# Fitting a nanobody to a Lar family protein

The chemical problem at this site is how to cover exposed hydrophobic side chains while accommodating the charged ones among them. Aromatic rings and an aliphatic C-terminal tail lie beside lysines and glutamates, which are costly to bury without a polar partner. The target is a Lar family restriction alleviation protein from Enterobacterales, and the binder is a nanobody of 116 residues.

Target sequence: MNSLTYLEWMKHLPKDDGSYSSCECPACGKKGLSYQYFGFDNGDIGWKVIWCETCKSGVKISRTKILEGASRLIDFQEQERFFETKPELKLIV

Starting nanobody: QVQLVESGGGLVRTGGSLRLSCAASGSGADIFWAKWYRQAPGLQREWIATIQPSGKTTYASSVEGRFTGSRENEETVYLYLNNLEPEDTAVYYCEVRSLLLGRSYWGQGTQVTVSS

Predicted starting complex, target first:
Amino acid sequence: MNSLTYLEWMKHLPKDDGSYSSCECPACGKKGLSYQYFGFDNGDIGWKVIWCETCKSGVKISRTKILEGASRLIDFQEQERFFETKPELKLIV
Amino acid sequence: QVQLVESGGGLVRTGGSLRLSCAASGSGADIFWAKWYRQAPGLQREWIATIQPSGKTTYASSVEGRFTGSRENEETVYLYLNNLEPEDTAVYYCEVRSLLLGRSYWGQGTQVTVSS
């Protein structure tokens, strides 16, 4: 039940990754968003997913700079396994 | 609702080349990864290539060096078939994973026929 648009998600999200855990989910109102960075290669451009652990609504940001030191999944099998363990995610782009 | 259409198959002589395409359209049409398979008459479906989100491609040993996979964008991938031989005759299928849908799905297949 993720009826929000990409733009509505972007307007709600803080600019700072450190604020996601205190951010209210725009879909259900519960506090606490999780995120995960994914790399295309060893470069500093990748993509990420942000989601609510309560209602599983989320958004995919298809291109973003990955902050130096941030944890990221680059390996294809690890990326696939991440989504296989979270089949309930309802992502928009 | 999403649709996945393979195309580019046809009749070609031994040694010839074809370009197959796999195009996703509709709401939730994104290709996270794509896998190419083929099925010859009377045989089980055979994996032949995987195209990763990065565009990096891996191949089954039976086609490595002759086939090349590539990604055009998040909605379209290709499989280039070179130096085709009669044993490459098969229906070629594309399976894609969509992150928006949270599942994979198949196209209808495209027939490749290689004559001597």

All structures here are predicted, and every binding outcome is computed from their interfaces rather than measured. Numbering is sequential along each chain, with no antibody scheme applied. Each step mutates the best design so far, the incumbent, and is compared with it.

At the start, the binder's Phe32 in CDR1 rests on target Trp47. Its Trp33, with Thr50, Gln52 and Pro53 of CDR2, gathers around target Phe76. In CDR3, Leu99 meets target Lys60 and Phe83, while Leu100 meets target Ile92 and Val93.

## CDR1 and CDR2 at the aromatic patch

Is the F32R variant predicted to be the better binder? No, it is predicted to be worse. The binder's Phe32 lies against target Trp47, and with arginine there the complex cannot be placed with confidence. Arginine can stack on tryptophan, but a flexible, charged chain is probably a poor substitute for a rigid hydrophobic ring here.

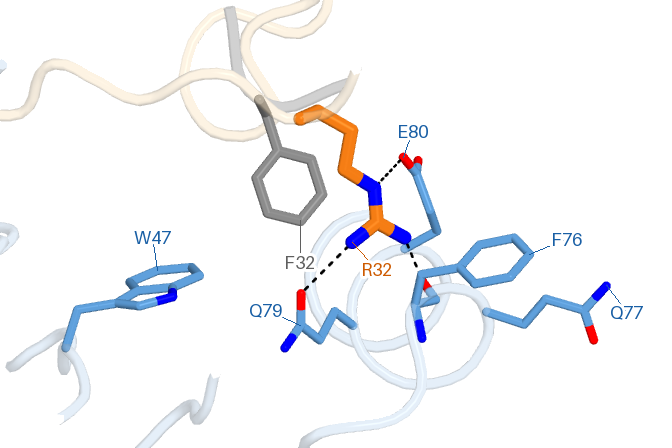
F32R is shown with the old side chain in gray, the new one in orange, and target residues, including Trp47, Phe76 and Glu80, in blue. These views use one predicted model apiece and draw its polar contacts as dashes; the discussion ignores those that don't recur across predictions.

What is the expected effect of Q52Y on binding? Decline. Gln52 in the binder's CDR2 touches target Phe76, whereas the tyrosine variant has no reliable bound arrangement. Pairing two rings may seem attractive, but other binder residues already surround Phe76 and could leave too little room.

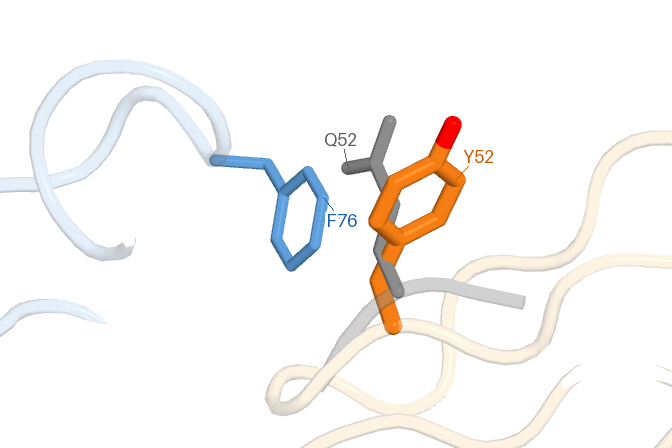
Q52Y is shown beside target Phe76.

Which is predicted to bind more tightly, the incumbent or a variant with F32N and W33M? The incumbent. These CDR1 mutations remove the rings that meet target Trp47 and Phe76, and the binder's placement becomes uncertain. Lost aromatic surface is a plausible cause, though the two effects cannot be separated. The starting design stays.

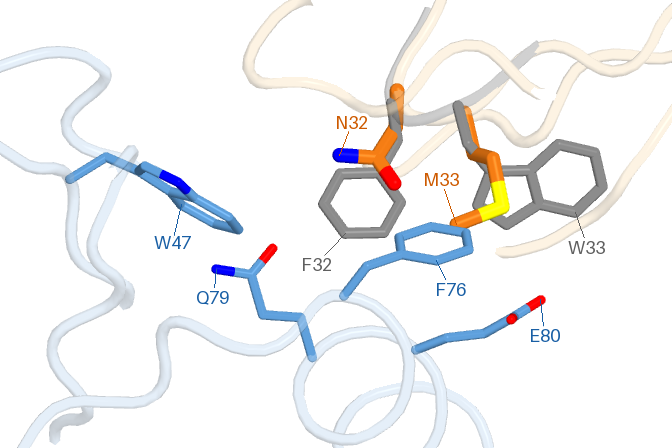
F32N and W33M are laid onto the earlier design's pose, near target Trp47, Phe76, Gln79 and Glu80.

## CDR3 between the helix and the tail

For someone deciding whether to order L99V, is it expected to bind better or worse? Better. Leu99 in the binder's CDR3 touches target Lys60 and Phe83, while the shorter valine keeps only Phe83. Elsewhere, binder Phe32 gains target Glu80, and binder Leu100 gains target Lys60 and Leu91. The smaller side chain may let its neighbours settle closer in this design. Val99 joins the incumbent.

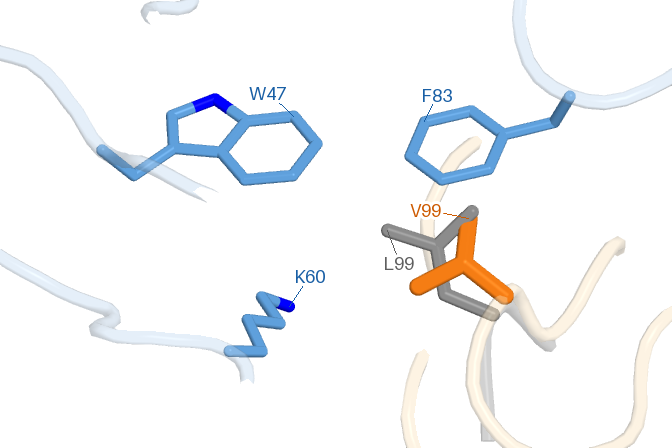
L99V is shown with target Trp47, Lys60 and Phe83.

How does predicted binding shift, if at all, with L100F? It shifts downward. The binder's Leu100 lies against target Lys60, Leu91 and Val93, and phenylalanine keeps these while adding Ile92. The contacts alone do not explain the decline, although a broad, rigid ring may sit awkwardly against the tail.

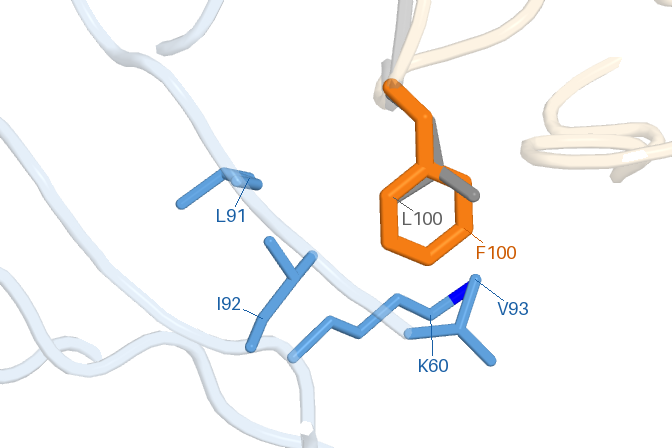
L100F is shown with target Lys60, Leu91, Ile92 and Val93.

True or false: G102Y is predicted to cost the binder some of its binding? False; it gains in the prediction. Gly102 in CDR3 has no lasting contact with the target, whereas tyrosine reaches target Pro87, and aromatic rings often pack well on proline. Binder Leu100 lets go of target Lys60, while binder Asp30 now lies against that lysine and forms a salt bridge with it. Both the added surface and the charge pair may contribute. Tyr102 is carried forward alongside Val99.

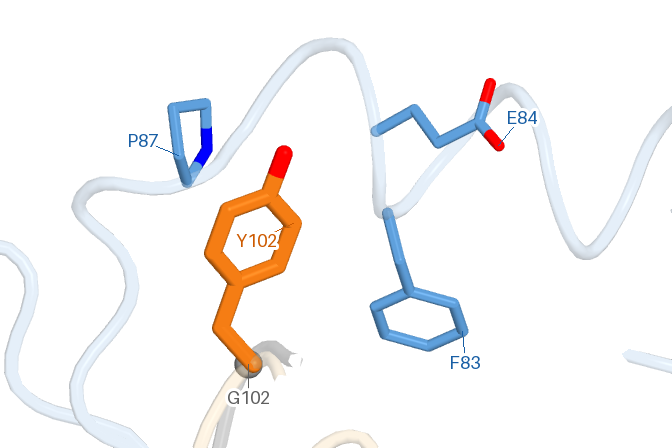
G102Y is shown with target Phe83, Glu84 and Pro87.

## CDR1 and CDR3 across the site

Does combining D30W and L100N give a better predicted binder? No, a far worse one. In the incumbent, Asp30 pairs with target Lys60, and Leu100 covers target Leu91, Ile92 and Val93. The variant has no dependable pose. Tryptophan cannot make the salt bridge, and asparagine offers a polar amide to a greasy tail, so either mutation could be responsible.

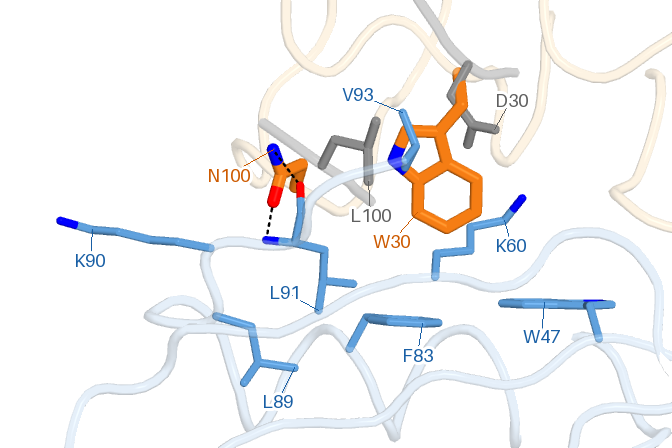
D30W and L100N are shown with target residues including Trp47, Lys60, Leu91 and Val93.

What verdict describes the computed consequence of F32L? Decline, and a large one. The binder's Phe32 now spans target Trp47, Gln79, Glu80 and Phe83. Leucine keeps Trp47 and Phe83 and picks up Lys60, but the whole pose moves.

In the new arrangement, binder Trp33 gains target Phe83, binder Pro53 gains target Trp47, and binder Lys35 forms a salt bridge with target Glu80. Against that, the binder loses the Trp33 hydrogen bond to Glu80, the packing of Asp30 on Lys60, and that of Val99 on Phe83. Hydrophobicity alone seems insufficient at position 32, where the flat ring may hold the binder in register.

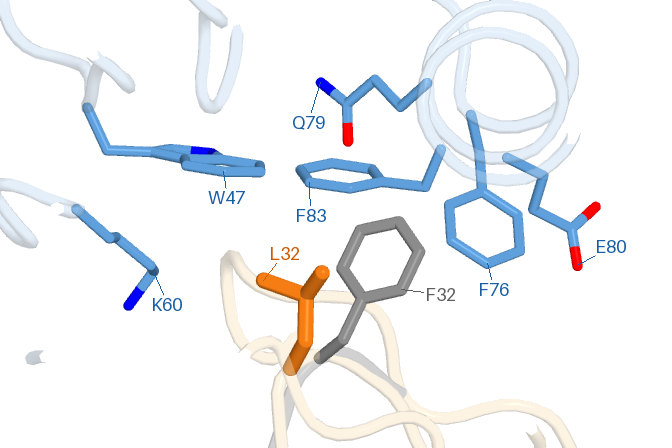
F32L is shown with target Trp47, Lys60, Phe76, Gln79, Glu80 and Phe83.

Between the incumbent and a variant with L101Y and Y102F, which has the tighter modelled binding? The incumbent does. Position 101 of the binder makes no stable target contact as either leucine or tyrosine. At 102, the ring leaves target Pro87 for Glu80, Phe83 and Glu84. Bringing a wholly nonpolar ring beside glutamates may be unfavorable, but this step cannot assign the loss to one mutation.

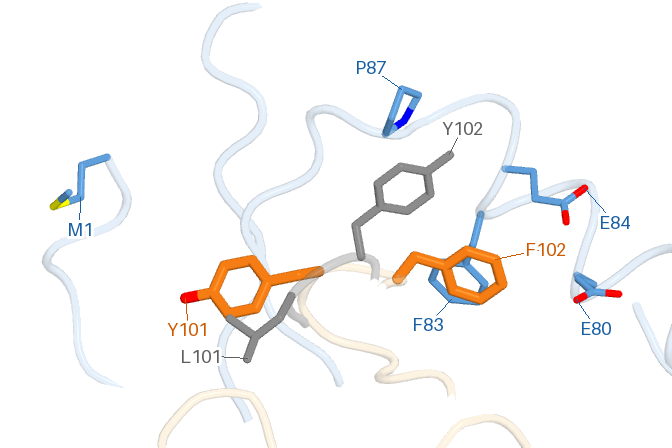
L101Y and Y102F are shown with target Met1, Glu80, Phe83, Glu84 and Pro87.

Before anyone orders W33Q, is its predicted binding better or worse? Far worse. The binder's Trp33 packs against target Phe76 and Glu80 and also hydrogen-bonds to Glu80. With glutamine, no convincing complex emerges. Glutamine can donate a hydrogen bond too, so the likely loss is the indole's combination of a broad face and a firmly positioned donor. The incumbent remains the design with Val99 and Tyr102.

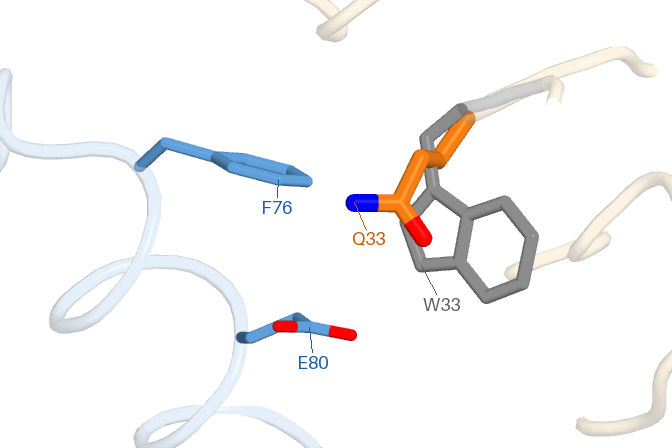
W33Q is laid onto the earlier design's pose, beside target Phe76 and Glu80.

## CDR3 along the C-terminal residues

Which way, if any, does computed binding move with L100A and L101Y together? Upward. Binder Leu100 touches target Leu91, Ile92 and Val93, while alanine keeps only Val93. Position 101, previously without a steady partner, now lays its tyrosine against target Lys90. Binder Asp30 also reaches Val93, and binder Val99 reaches Leu91.

Trimming position 100 may let nearby residues share the tail, although this step alone cannot divide the credit. Ala100 and Tyr101 both enter the incumbent.

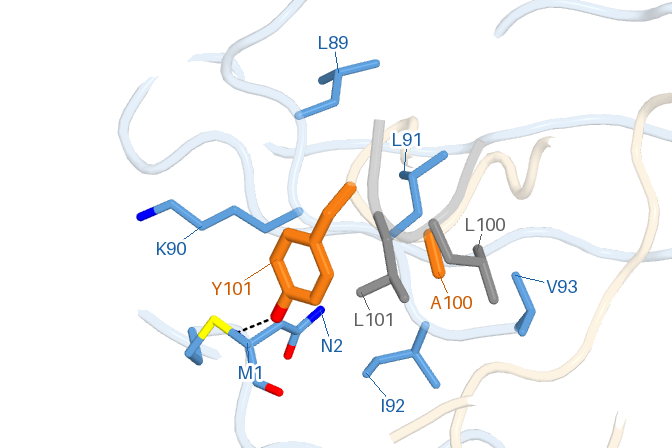
L100A and L101Y are shown with target residues including Lys90, Leu91, Ile92 and Val93.

True or false: V99L with A100F would give up some predicted binding? True. Binder Val99 touches target Lys60, Phe83 and Leu91, and leucine trades Lys60 for Trp47. Position 100 loses target Val93, its new ring only grazing Leu91 and Ile92. The binder's framework Glu74 gains a salt bridge to target Lys60, which evidently does not compensate. Enlarging adjacent side chains may crowd the loop.

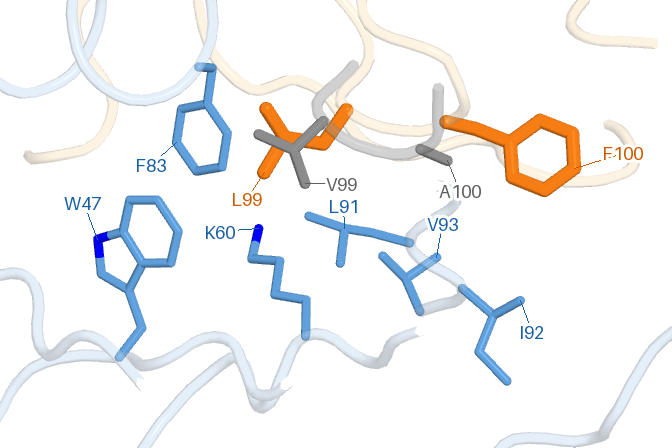
V99L and A100F are shown with target Trp47, Lys60, Phe83, Leu91, Ile92 and Val93.

Is A100F on its own predicted to improve the binder? No, it comes out worse. Where alanine touches only target Val93, phenylalanine also reaches Lys60, Leu91 and Ile92, and binder Tyr101 gains Val93. However, binder Asp30 stops packing against Lys60 and Val93, and binder Glu74 leaves target Ser62. The ring appears to make its contacts at the expense of other residues. Phenylalanine has now lost to both leucine and alanine here, suggesting that bulk is unwelcome.

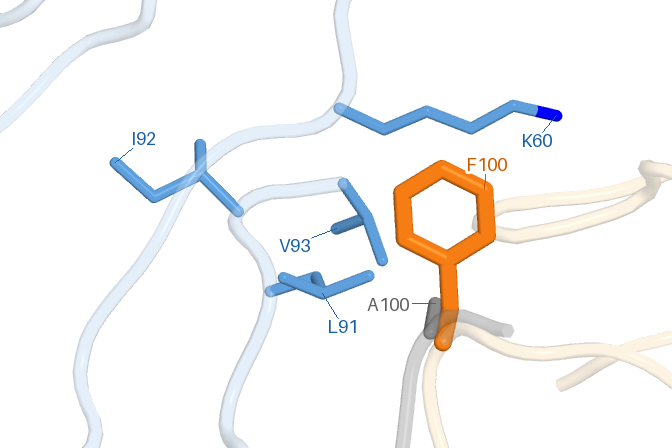
A100F is shown with target Lys60, Leu91, Ile92 and Val93.

What change in binding is expected from V99L with Y101L? None. Binder Leu99 keeps target Phe83 and gains Trp47, but lacks valine's contacts with Lys60 and Leu91. Binder Leu101 meets target Lys90 just as tyrosine does. Valine's earlier advantage may therefore depend on the surrounding loop. The incumbent is kept.

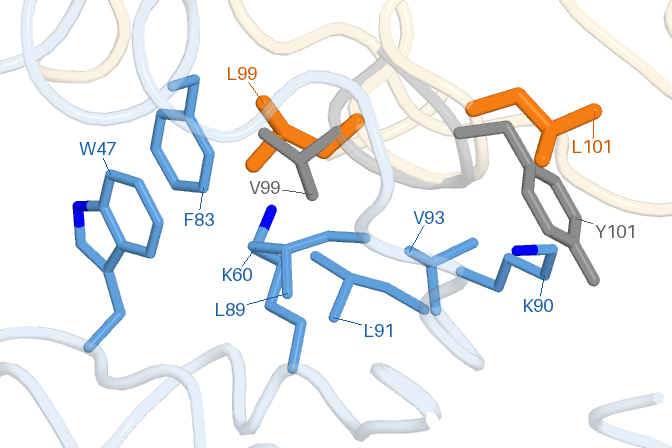
V99L and Y101L are shown with target residues including Trp47, Lys60, Phe83, Lys90 and Leu91.

Which binds more tightly in the predictions, Y101L or the incumbent? Neither; they look equivalent. Both side chains lie on target Lys90, presumably along its hydrocarbon stem. Binder Val99 exchanges target Phe83 for Val93, and binder Tyr102 regains target Pro87. The binder also loses the packing of Trp33 on target Glu80 and of Glu74 on target Ser62.

Restoring leucine at no clear cost suggests that L100A supplies most of the earlier paired gain. Tyr101 stays in the incumbent.

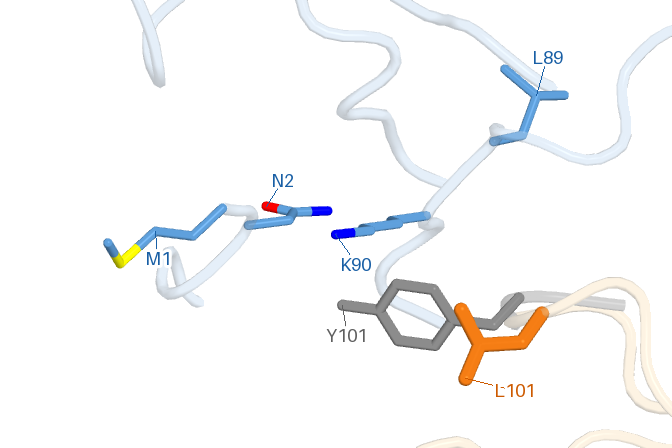
Y101L is shown with target Met1, Asn2, Leu89 and Lys90.

## The CDR2 and CDR3 edges of the interface

If S54G is up for ordering, should we expect better or worse binding? Neither; it is predicted to be about the same. Ser54 in the binder's CDR2 rests on target Phe40, which glycine hardly reaches. Neighbouring Pro53 takes up that contact, and binder Glu74 forms a salt bridge with target Lys60. These gains may offset the missing side chain, and Ser54 is retained.

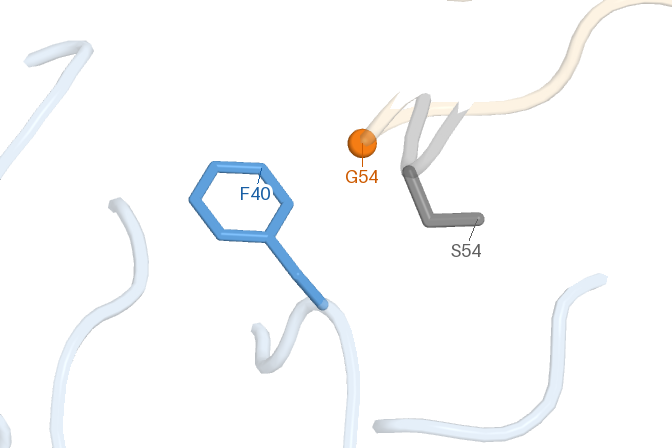
S54G is shown beside target Phe40.

Does modelled binding shift with Y102F alone, and in which direction? It shifts downward. In this incumbent, the binder's Tyr102 lies on target Phe83 and Glu84. Phenylalanine keeps both and adds Glu80, while binder Trp33 stops packing on Glu80. Tyrosine's hydroxyl may suit this acidic, partly exposed edge, although no specific hydrogen bond is seen to explain it. The result agrees with the earlier paired step containing Y102F, and Tyr102 stays.

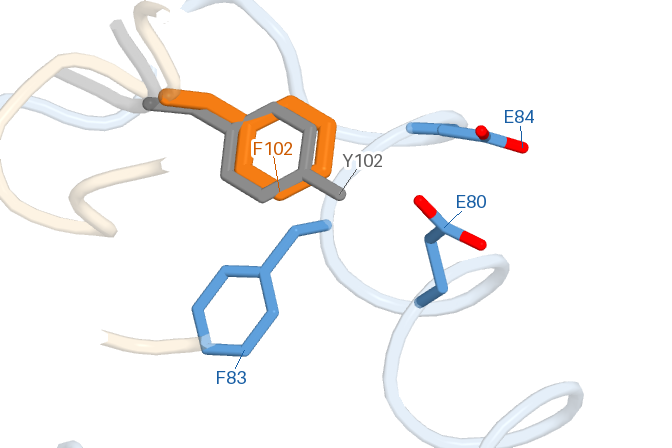
Y102F is shown with target Glu80, Phe83 and Glu84.

## The whole interface

The best design overall carries L99V, L100A, L101Y and G102Y, all in CDR3. It is predicted to bind far better than the starting nanobody, and its interface is modelled with confidence.

Final nanobody: QVQLVESGGGLVRTGGSLRLSCAASGSGADIFWAKWYRQAPGLQREWIATIQPSGKTTYASSVEGRFTGSRENEETVYLYLNNLEPEDTAVYYCEVRSVAYYRSYWGQGTQVTVSS

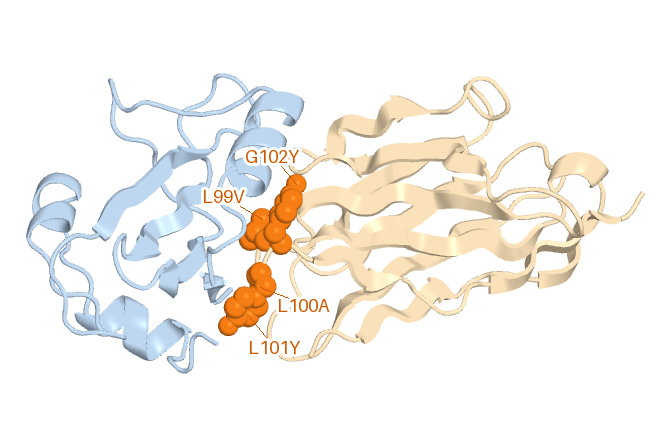
The final complex is shown with the target in pale blue, the binder in pale orange, and the side chains that differ from the start as orange spheres.

What does this target want from a binder? The predictions favor an aromatic core in CDR1. The binder's Phe32 covers target Trp47, Gln79, Glu80 and Phe83, while its Trp33 covers Phe76 and hydrogen-bonds to Glu80. Thr50, Gln52 and Pro53 of the binder complete the surround of Phe76. An acidic residue at binder position 30 complements target Lys60, though Asp30 is never tested alone.

In CDR3, the predictions favor compact nonpolar side chains followed by larger ones. Valine suits position 99 beside target Phe83 and Leu91, with leucine tolerated in one context, and alanine suits position 100 beside target Val93. Position 101 accepts tyrosine or leucine against target Lys90, while position 102 prefers tyrosine at the helix bearing Phe83 and Glu84. Position 54 tolerates serine or glycine.

The predictions argue against replacing either CDR1 ring, putting tyrosine at 52, or putting phenylalanine at 100 or 102. They also caution against judging a side chain by how much it touches, since a residue that reaches more of this target can still disturb the fit of its neighbours.